The target was molybdopterin synthase sulfur carrier subunit from an unclassified Chryseobacterium.

Target sequence: MKIKLNYYGKLTEITKKSSEKIDVEEMNVKSLKEKLGELYQSFRDITYQFAENNTMLEDKDVIQSEELDVFPPFSGG

Starting antibody Fv, numbered sequentially along each chain: VH: QVQLVQSGAEVKKPGSSVKVSCKASGYTFSKYLIHWVRQAPGQGLEWMGVILLKYKFIDYNQRFKGRVTITADESTSTAYMELSSLRSEDTAVYYCARMMLRKDDLLYWGQGTLVTVSS VL: DIVMTQTPLSLSVTPGQPASISCRSSRSLLDSDGNNLLHWYLQKPGQSPQLLIYKASNLNIGVPDRFSGSGSGTDFTLKISRVEAEDVGVYYCSQVDPDSVTFGQGTKLEIK

Folding the sequences together gives this model.
Amino acid sequence: MKIKLNYYGKLTEITKKSSEKIDVEEMNVKSLKEKLGELYQSFRDITYQFAENNTMLEDKDVIQSEELDVFPPFSGG
Amino acid sequence: QVQLVQSGAEVKKPGSSVKVSCKASGYTFSKYLIHWVRQAPGQGLEWMGVILLKYKFIDYNQRFKGRVTITADESTSTAYMELSSLRSEDTAVYYCARMMLRKDDLLYWGQGTLVTVSS
Amino acid sequence: DIVMTQTPLSLSVTPGQPASISCRSSRSLLDSDGNNLLHWYLQKPGQSPQLLIYKASNLNIGVPDRFSGSGSGTDFTLKISRVEAEDVGVYYCSQVDPDSVTFGQGTKLEIK
């Protein structure tokens, strides 16, 4: 199963791209975070969040769409 | 229709700060990205930064080396851009522009705020 | 860090004649859905920029059909089949990636 991820802000420095499609075994936030930590070691050490259709996802959530936005922690002006 | 109305023109001395406001007159203010773009006299458009309040996301053009601060107040549907340590080359028209996340990447512009920095 | 390069930077045109403006991006603007995320704005004298063309070739509502856009990937063109006095201003191409905006330098169109 594939999910398109859109990376924002400093996350693009880690991935070196603004978006990509990722294969996941299960459509849930926990599995996706594990996959991203395998692809990018830096994602293991930072706080980031997924948004789905303008709703922030929690770690326990199931992913229902094929596209997510990935935001770094609030940078505070 | 959503409108962006900016604060009035300002005249500032070098070394001071300016804070420009941008009031959105529409629902769902927190769902829009609010960009700040400036234009020096006779020059092109220069992106300064963006805020998306719903996800508490802010990003800046590093060219300004931490001189720019972007904030927003959801209760008044108003975004703010503050530029500190002003120099004469900061004389410009400052625009806010809105963009809907993952729509067509289209900007809808406020009327602009002239900031003049002179001795 | 995307660089957007417009040519020419200035254009002086006799009314009724065609005009052509080029925009080149340092990276492809083609997204995963096959859309070219390149937009054209016109800033008329004393006004804020206004959208003319979105996604390379789609005219914004109310824009005369003498305007057209073409191109894909890194090379894009805006054309005016017959320039009119109301077309005076500065034309900008733009892109967003993914939260930052890059503009071309602008092309000033004047009437001879």

All structures and binding outcomes came from computed predictions, not measurements.

The first design was heavy L52F/Y55W/L101M/R102Q. Heavy Leu52, Tyr55 and Leu101 had surrounded target Phe71, and heavy Arg102 had formed salt bridges with target Glu67 and Asp69. It came out behind the starting antibody in the prediction. No reliable pose emerged, so crowding by larger rings and loss of the charge were only possible explanations.

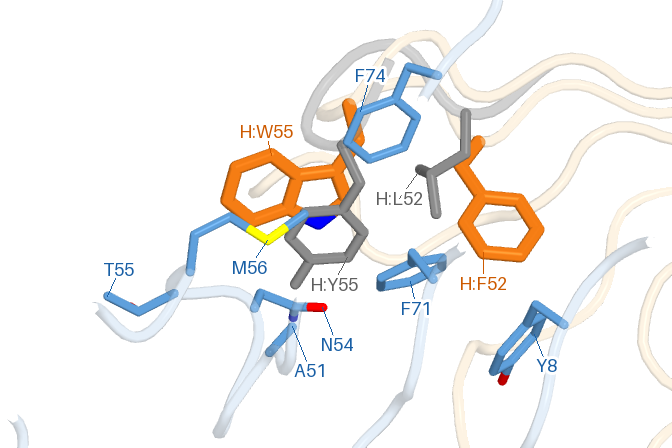
Heavy Y55W/L52F near target Asn54, Met56 and Phe71, with old side chains gray, new ones orange and target residues blue. Only one of the repeated predictions is pictured each time, with dashes for its possible hydrogen bonds; the description keeps to bonds found in a majority of the models.

Light S32A/P98G replaced a serine that grazed target Lys4 and Lys21 and a proline resting on target Tyr8 and Thr12. The pair was predicted to improve binding, and this design became the incumbent. Light Ala32 lay against target Ser19 and Glu20, its backbone hydrogen-bonded to that serine, while light Gly98 made only faint contact. Removing the rigid proline may have let the light loops settle differently, though neither substitution was tested alone.

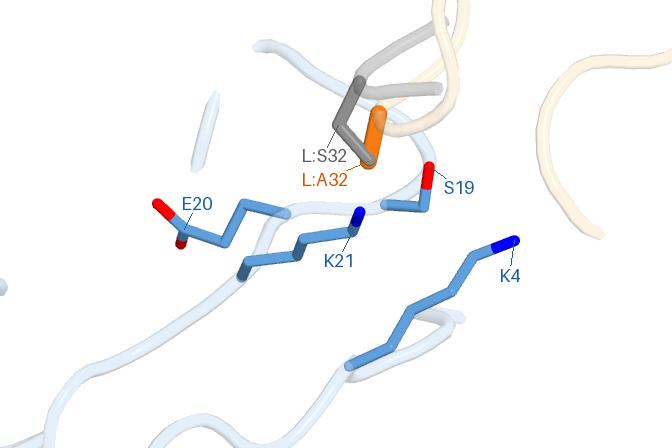
Light S32A near target Ser19 and Glu20, with the old binder overlaid on the new pose.

Next came heavy L52K/K56Q with light D33L/D97P. Heavy Leu52 and Lys56 had brushed target Phe71 and Phe74, respectively; light Asp33 had paired with target Lys4 and Lys21, and light Asp97 had touched target Thr12. Predicted binding fell sharply. The complex could not be modelled with confidence, but removing an acid beside lysines and adding a charge near an aromatic patch were plausible costs.

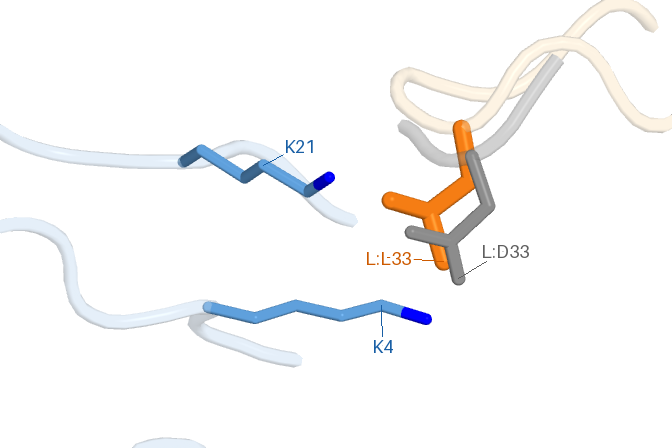
Light D33L near target Lys4 and Lys21, with the variant overlaid on the earlier pose.

Heavy Y55F/K56N altered a tyrosine that lay against target Ala51, Asn54, Met56 and Phe71 and hydrogen-bonded to the asparagine's backbone, plus the lysine skimming target Phe74. This design came out far ahead in the prediction and was carried forward. Heavy Phe55 kept the packing without the hydrogen bond, heavy Asn56 stayed peripheral, and light Asp31 gained a salt bridge to target Lys4. The largely nonpolar patch may prefer a ring with no hydroxyl to desolvate, although the substitutions were not separated.

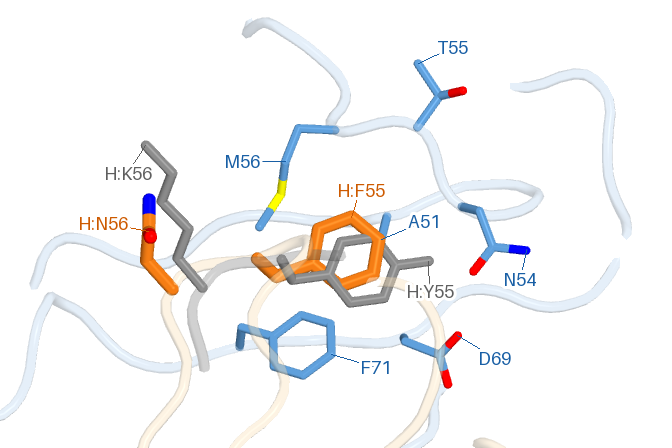
Heavy Y55F/K56N with target Ala51, Asn54, Met56 and Phe71.

In heavy L52Y/D59L, the old leucine had rested on target Phe71 and the aspartate had scarcely reached target Gly9. The substitutions were predicted to impair binding. Heavy Tyr52 kept the packing and hydrogen-bonded to target Asn54, while heavy Leu59 remained marginal. Heavy Lys54 lost its packing on target Asn54, suggesting that the larger ring disturbed its own loop.

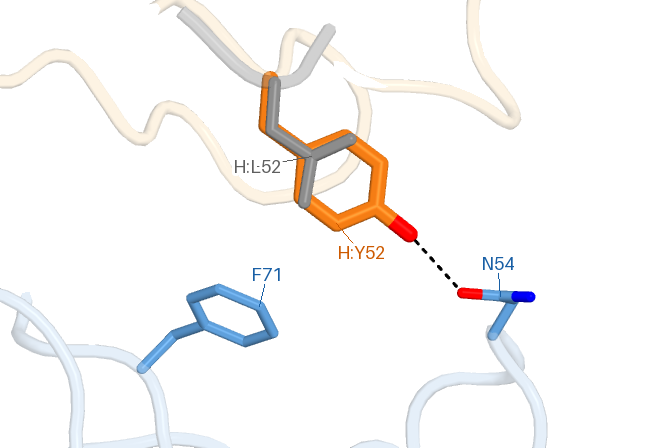
Heavy L52Y beside target Asn54 and Phe71.

Heavy I58N/R102I exchanged an isoleucine with no stable contact and the arginine paired with target Glu67 and Asp69. The prediction put it far behind the incumbent. Heavy Asn58 gained a backbone hydrogen bond to target Ser75, but heavy Ile102 merely leaned on target Asp69. Leaving the acids without a positive partner probably outweighed that gain.

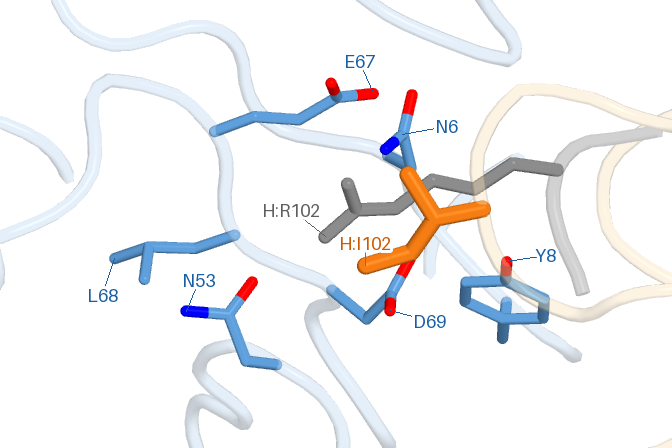
Heavy R102I near target Glu67 and Asp69.

Heavy F55H/N56M/I58H/L101M followed. Heavy Phe55 had covered the patch around target Ala51, and heavy Leu101 had touched target Tyr8, Asp69 and Phe71; the other positions made little contact. A large loss of binding was predicted. Heavy His55 no longer packed against target Ala51, and heavy Met101 kept only target Asp69, so thinner hydrophobic packing was a likely cause.

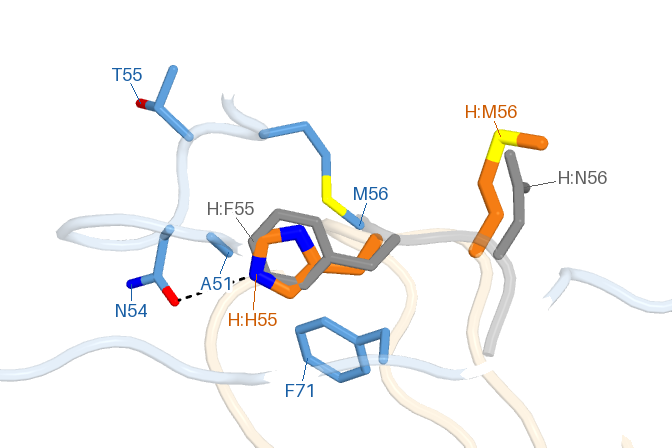
Heavy F55H/N56M with target Ala51, Met56 and Phe71.

Heavy F57L with light D31F replaced a ring lying against target Tyr8, Gly9, Phe71 and Pro72 and an aspartate paired with target Lys4. This design trailed by a wide margin in the prediction. Its pose was too uncertain to interpret, though losing either the broad aromatic face or the charge could have mattered.

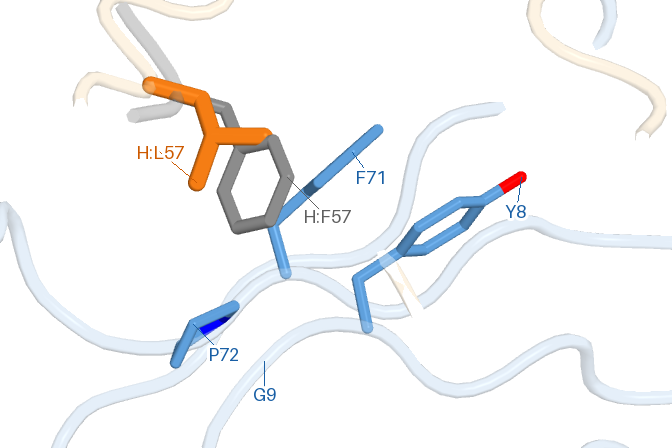
Heavy F57L among target Tyr8, Gly9, Phe71 and Pro72.

Light G98L/D99F changed the glycine that skirted target Tyr7, Tyr8, Thr12 and Ser18 and an aspartate hydrogen-bonded to the backbone of target Gly9. It was predicted to impair binding severely. No dependable structure resulted; the bulky side chains may not have fitted where this loop approached the target.

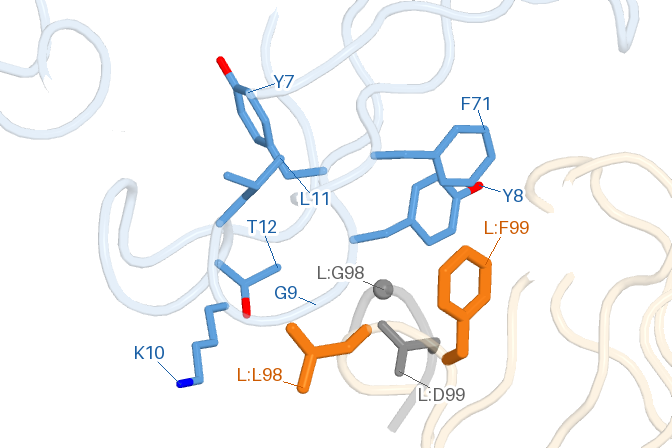
Light G98L/D99F near target Tyr8, Gly9 and Thr12.

Heavy F55R with light D31R put arginines in place of the ring on target Met56 and Phe71 and the acid beside target Lys4. The design landed far behind in the prediction. Its placement was unresolved, but a charge on a nonpolar patch and repulsion from the lysine were both reasonable suspects.

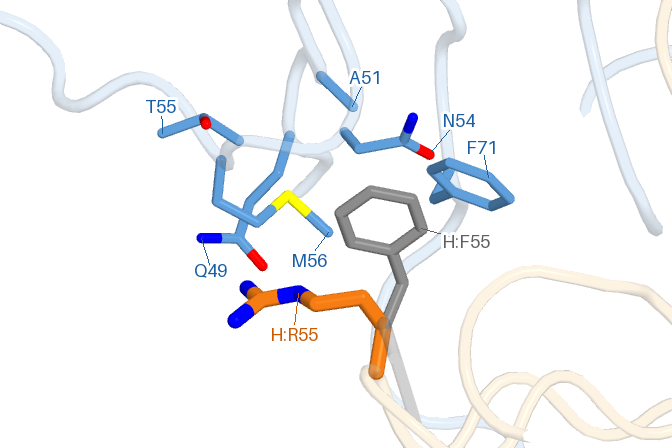
Heavy F55R near target Met56 and Phe71, with the variant superposed on the earlier pose.

In light D33N/D97S, the first aspartate had formed salt bridges with target Lys4 and Lys21, and the second had grazed target Thr12, Lys17 and Ser18. Modelled binding weakened. Light Asn33 still touched target Lys4 and hydrogen-bonded to target Lys21, while light Ser97 made little contact. A neutral amide apparently could not replace the charge attraction.

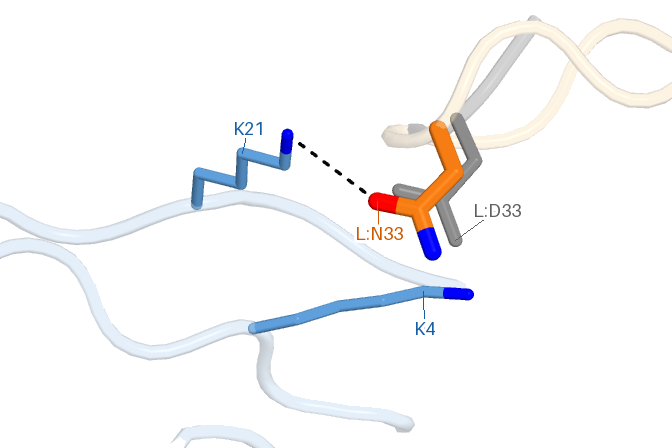
Light D33N beside target Lys4 and Lys21.

Heavy K31L/M99Q was combined with light D97N/D99A. Neither heavy residue had held a steady contact, light Asp97 had been marginal, and light Asp99 had bonded to the backbone of target Gly9. The combination came out ahead in the prediction and became the incumbent. Heavy Leu31 now packed against target Asn54 and light Asn97 against target Thr12, while heavy Gln99 stayed unengaged. Light Ala99 gave up the bond to target Gly9, but the backbone of light Gly98 formed one instead. The added packing may have helped, though no single substitution could be credited.

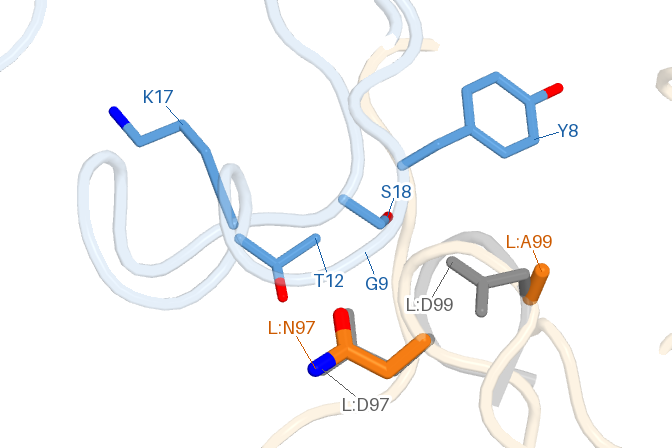
Light D97N/D99A near target Tyr8, Gly9 and Thr12.

Heavy R102G with light A99S removed the arginine bridging target Glu67 and Asp69 and changed an alanine just reaching target Tyr8. The prediction favored the incumbent. Heavy Gly102 and light Ser99 made only glancing contacts. As with the earlier isoleucine, the missing salt bridges were the likeliest cost.

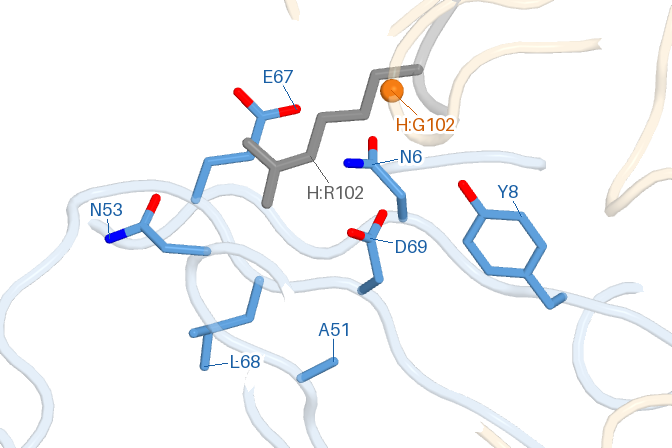
Heavy R102G with target Tyr8, Glu67 and Asp69.

Heavy I58Q with light A32K replaced an isoleucine brushing target Ser75 and Gly76 and the alanine seated on target Ser19 and Glu20. Binding was predicted to suffer greatly. Heavy Gln58 found no lasting partner, light Lys32 lost the close packing and backbone hydrogen bond, and light Asp33 stopped packing against target Lys4. A long, positive side chain near the target's lysines probably unseated the loop.

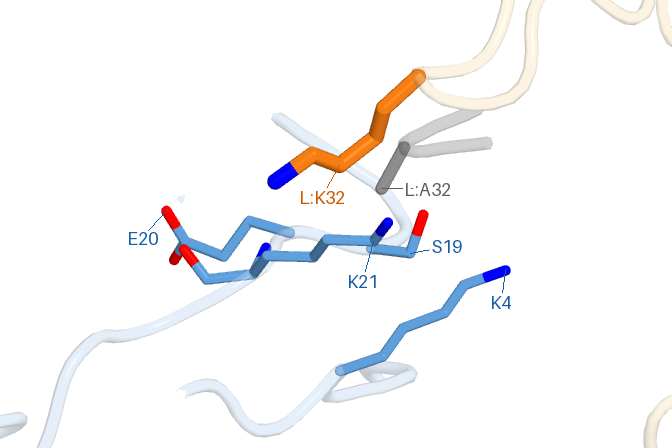
Light A32K near target Lys4, Ser19, Glu20 and Lys21.

Heavy L101F with light D31P changed a leucine resting on target Tyr8 and Asp69 and an aspartate that by then only skimmed target Lys4, Ser18 and Ser19. It came out far behind in the prediction. Heavy Phe101 traded target Tyr8 for Phe71, light Pro31 had no stable contact, and light Asp33 lost its salt bridge to target Lys21. Proline may have distorted the light loop, with the shifted heavy packing another possible cost.

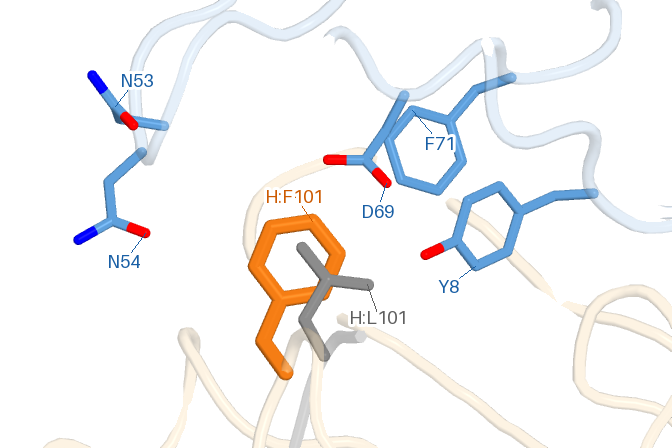
Heavy L101F among target Tyr8, Asp69 and Phe71.

In heavy N56F with light G98N, the old asparagine had touched target Phe74 and the glycine had shared a backbone hydrogen bond with target Gly9. The pair was predicted to impair binding. Heavy Phe56 kept its contact, while light Asn98 bonded to the backbones of target Tyr7 and Ser18. These gains apparently did not repay losing the bond to target Gly9 and the packing of light Asn97 on target Thr12.

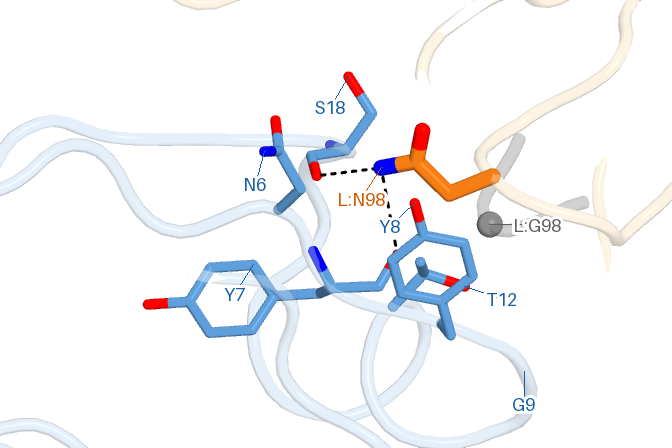
Light G98N near target Tyr7, Gly9 and Ser18.

Light R27L/G98R replaced an arginine grazing target Lys16 and the same glycine bonded to target Gly9. This design fell behind in the prediction. Light Leu27 made no steady contact. Light Arg98 hydrogen-bonded to target Asn6 and packed broadly, but sat near target Lys4, and light Asn97 again left target Thr12. Charge repulsion and a displaced loop were the likely penalties.

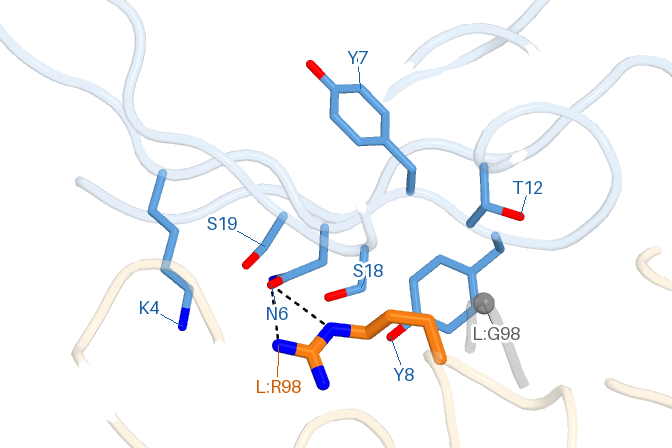
Light G98R near target Lys4, Asn6 and Tyr8.

The best design overall carried heavy K31L/Y55F/K56N/M99Q and light S32A/D97N/P98G/D99A. It came out far ahead of the starting antibody in the prediction, with a confidently modelled interface.

Final sequence: VH: QVQLVQSGAEVKKPGSSVKVSCKASGYTFSLYLIHWVRQAPGQGLEWMGVILLKFNFIDYNQRFKGRVTITADESTSTAYMELSSLRSEDTAVYYCARQMLRKDDLLYWGQGTLVTVSS VL: DIVMTQTPLSLSVTPGQPASISCRSSRSLLDADGNNLLHWYLQKPGQSPQLLIYKASNLNIGVPDRFSGSGSGTDFTLKISRVEAEDVGVYYCSQVNGASVTFGQGTKLEIK

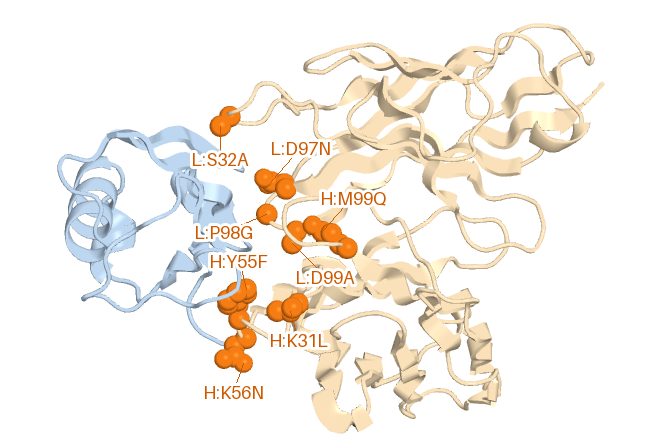
The final complex, with the target pale blue, the binder pale orange and side chains that differ from the start as orange spheres.

The predictions favored a hydrophobic center flanked by complementary charges, although every substitution was judged alongside others. Heavy Leu52, Phe55, Phe57 and Leu101 covered the surface around target Tyr8, Met56 and Phe71, with plain aromatic rings preferred at heavy 55 and 57 and leucines at heavy 52 and 101. Heavy Leu31 and Asn56 added packing at the rim. The charged flanks called for a positive heavy Arg102 against target Glu67 and Asp69 and a negative light Asp33 against target Lys4 and Lys21.

Where the light loops hydrogen-bonded through their backbones, the predictions favored small residues, light Ala32 at target Ser19 and light Gly98 at target Gly9, with light Asn97 resting on target Thr12. The changes to avoid were neutralizing either charged anchor, putting charge or extra bulk into the hydrophobic center, enlarging those small residues, swapping light Asp31 for a bulky residue or proline, and bringing positive side chains near target Lys4. Extra hydrogen bonds did not by themselves signal better predicted binding.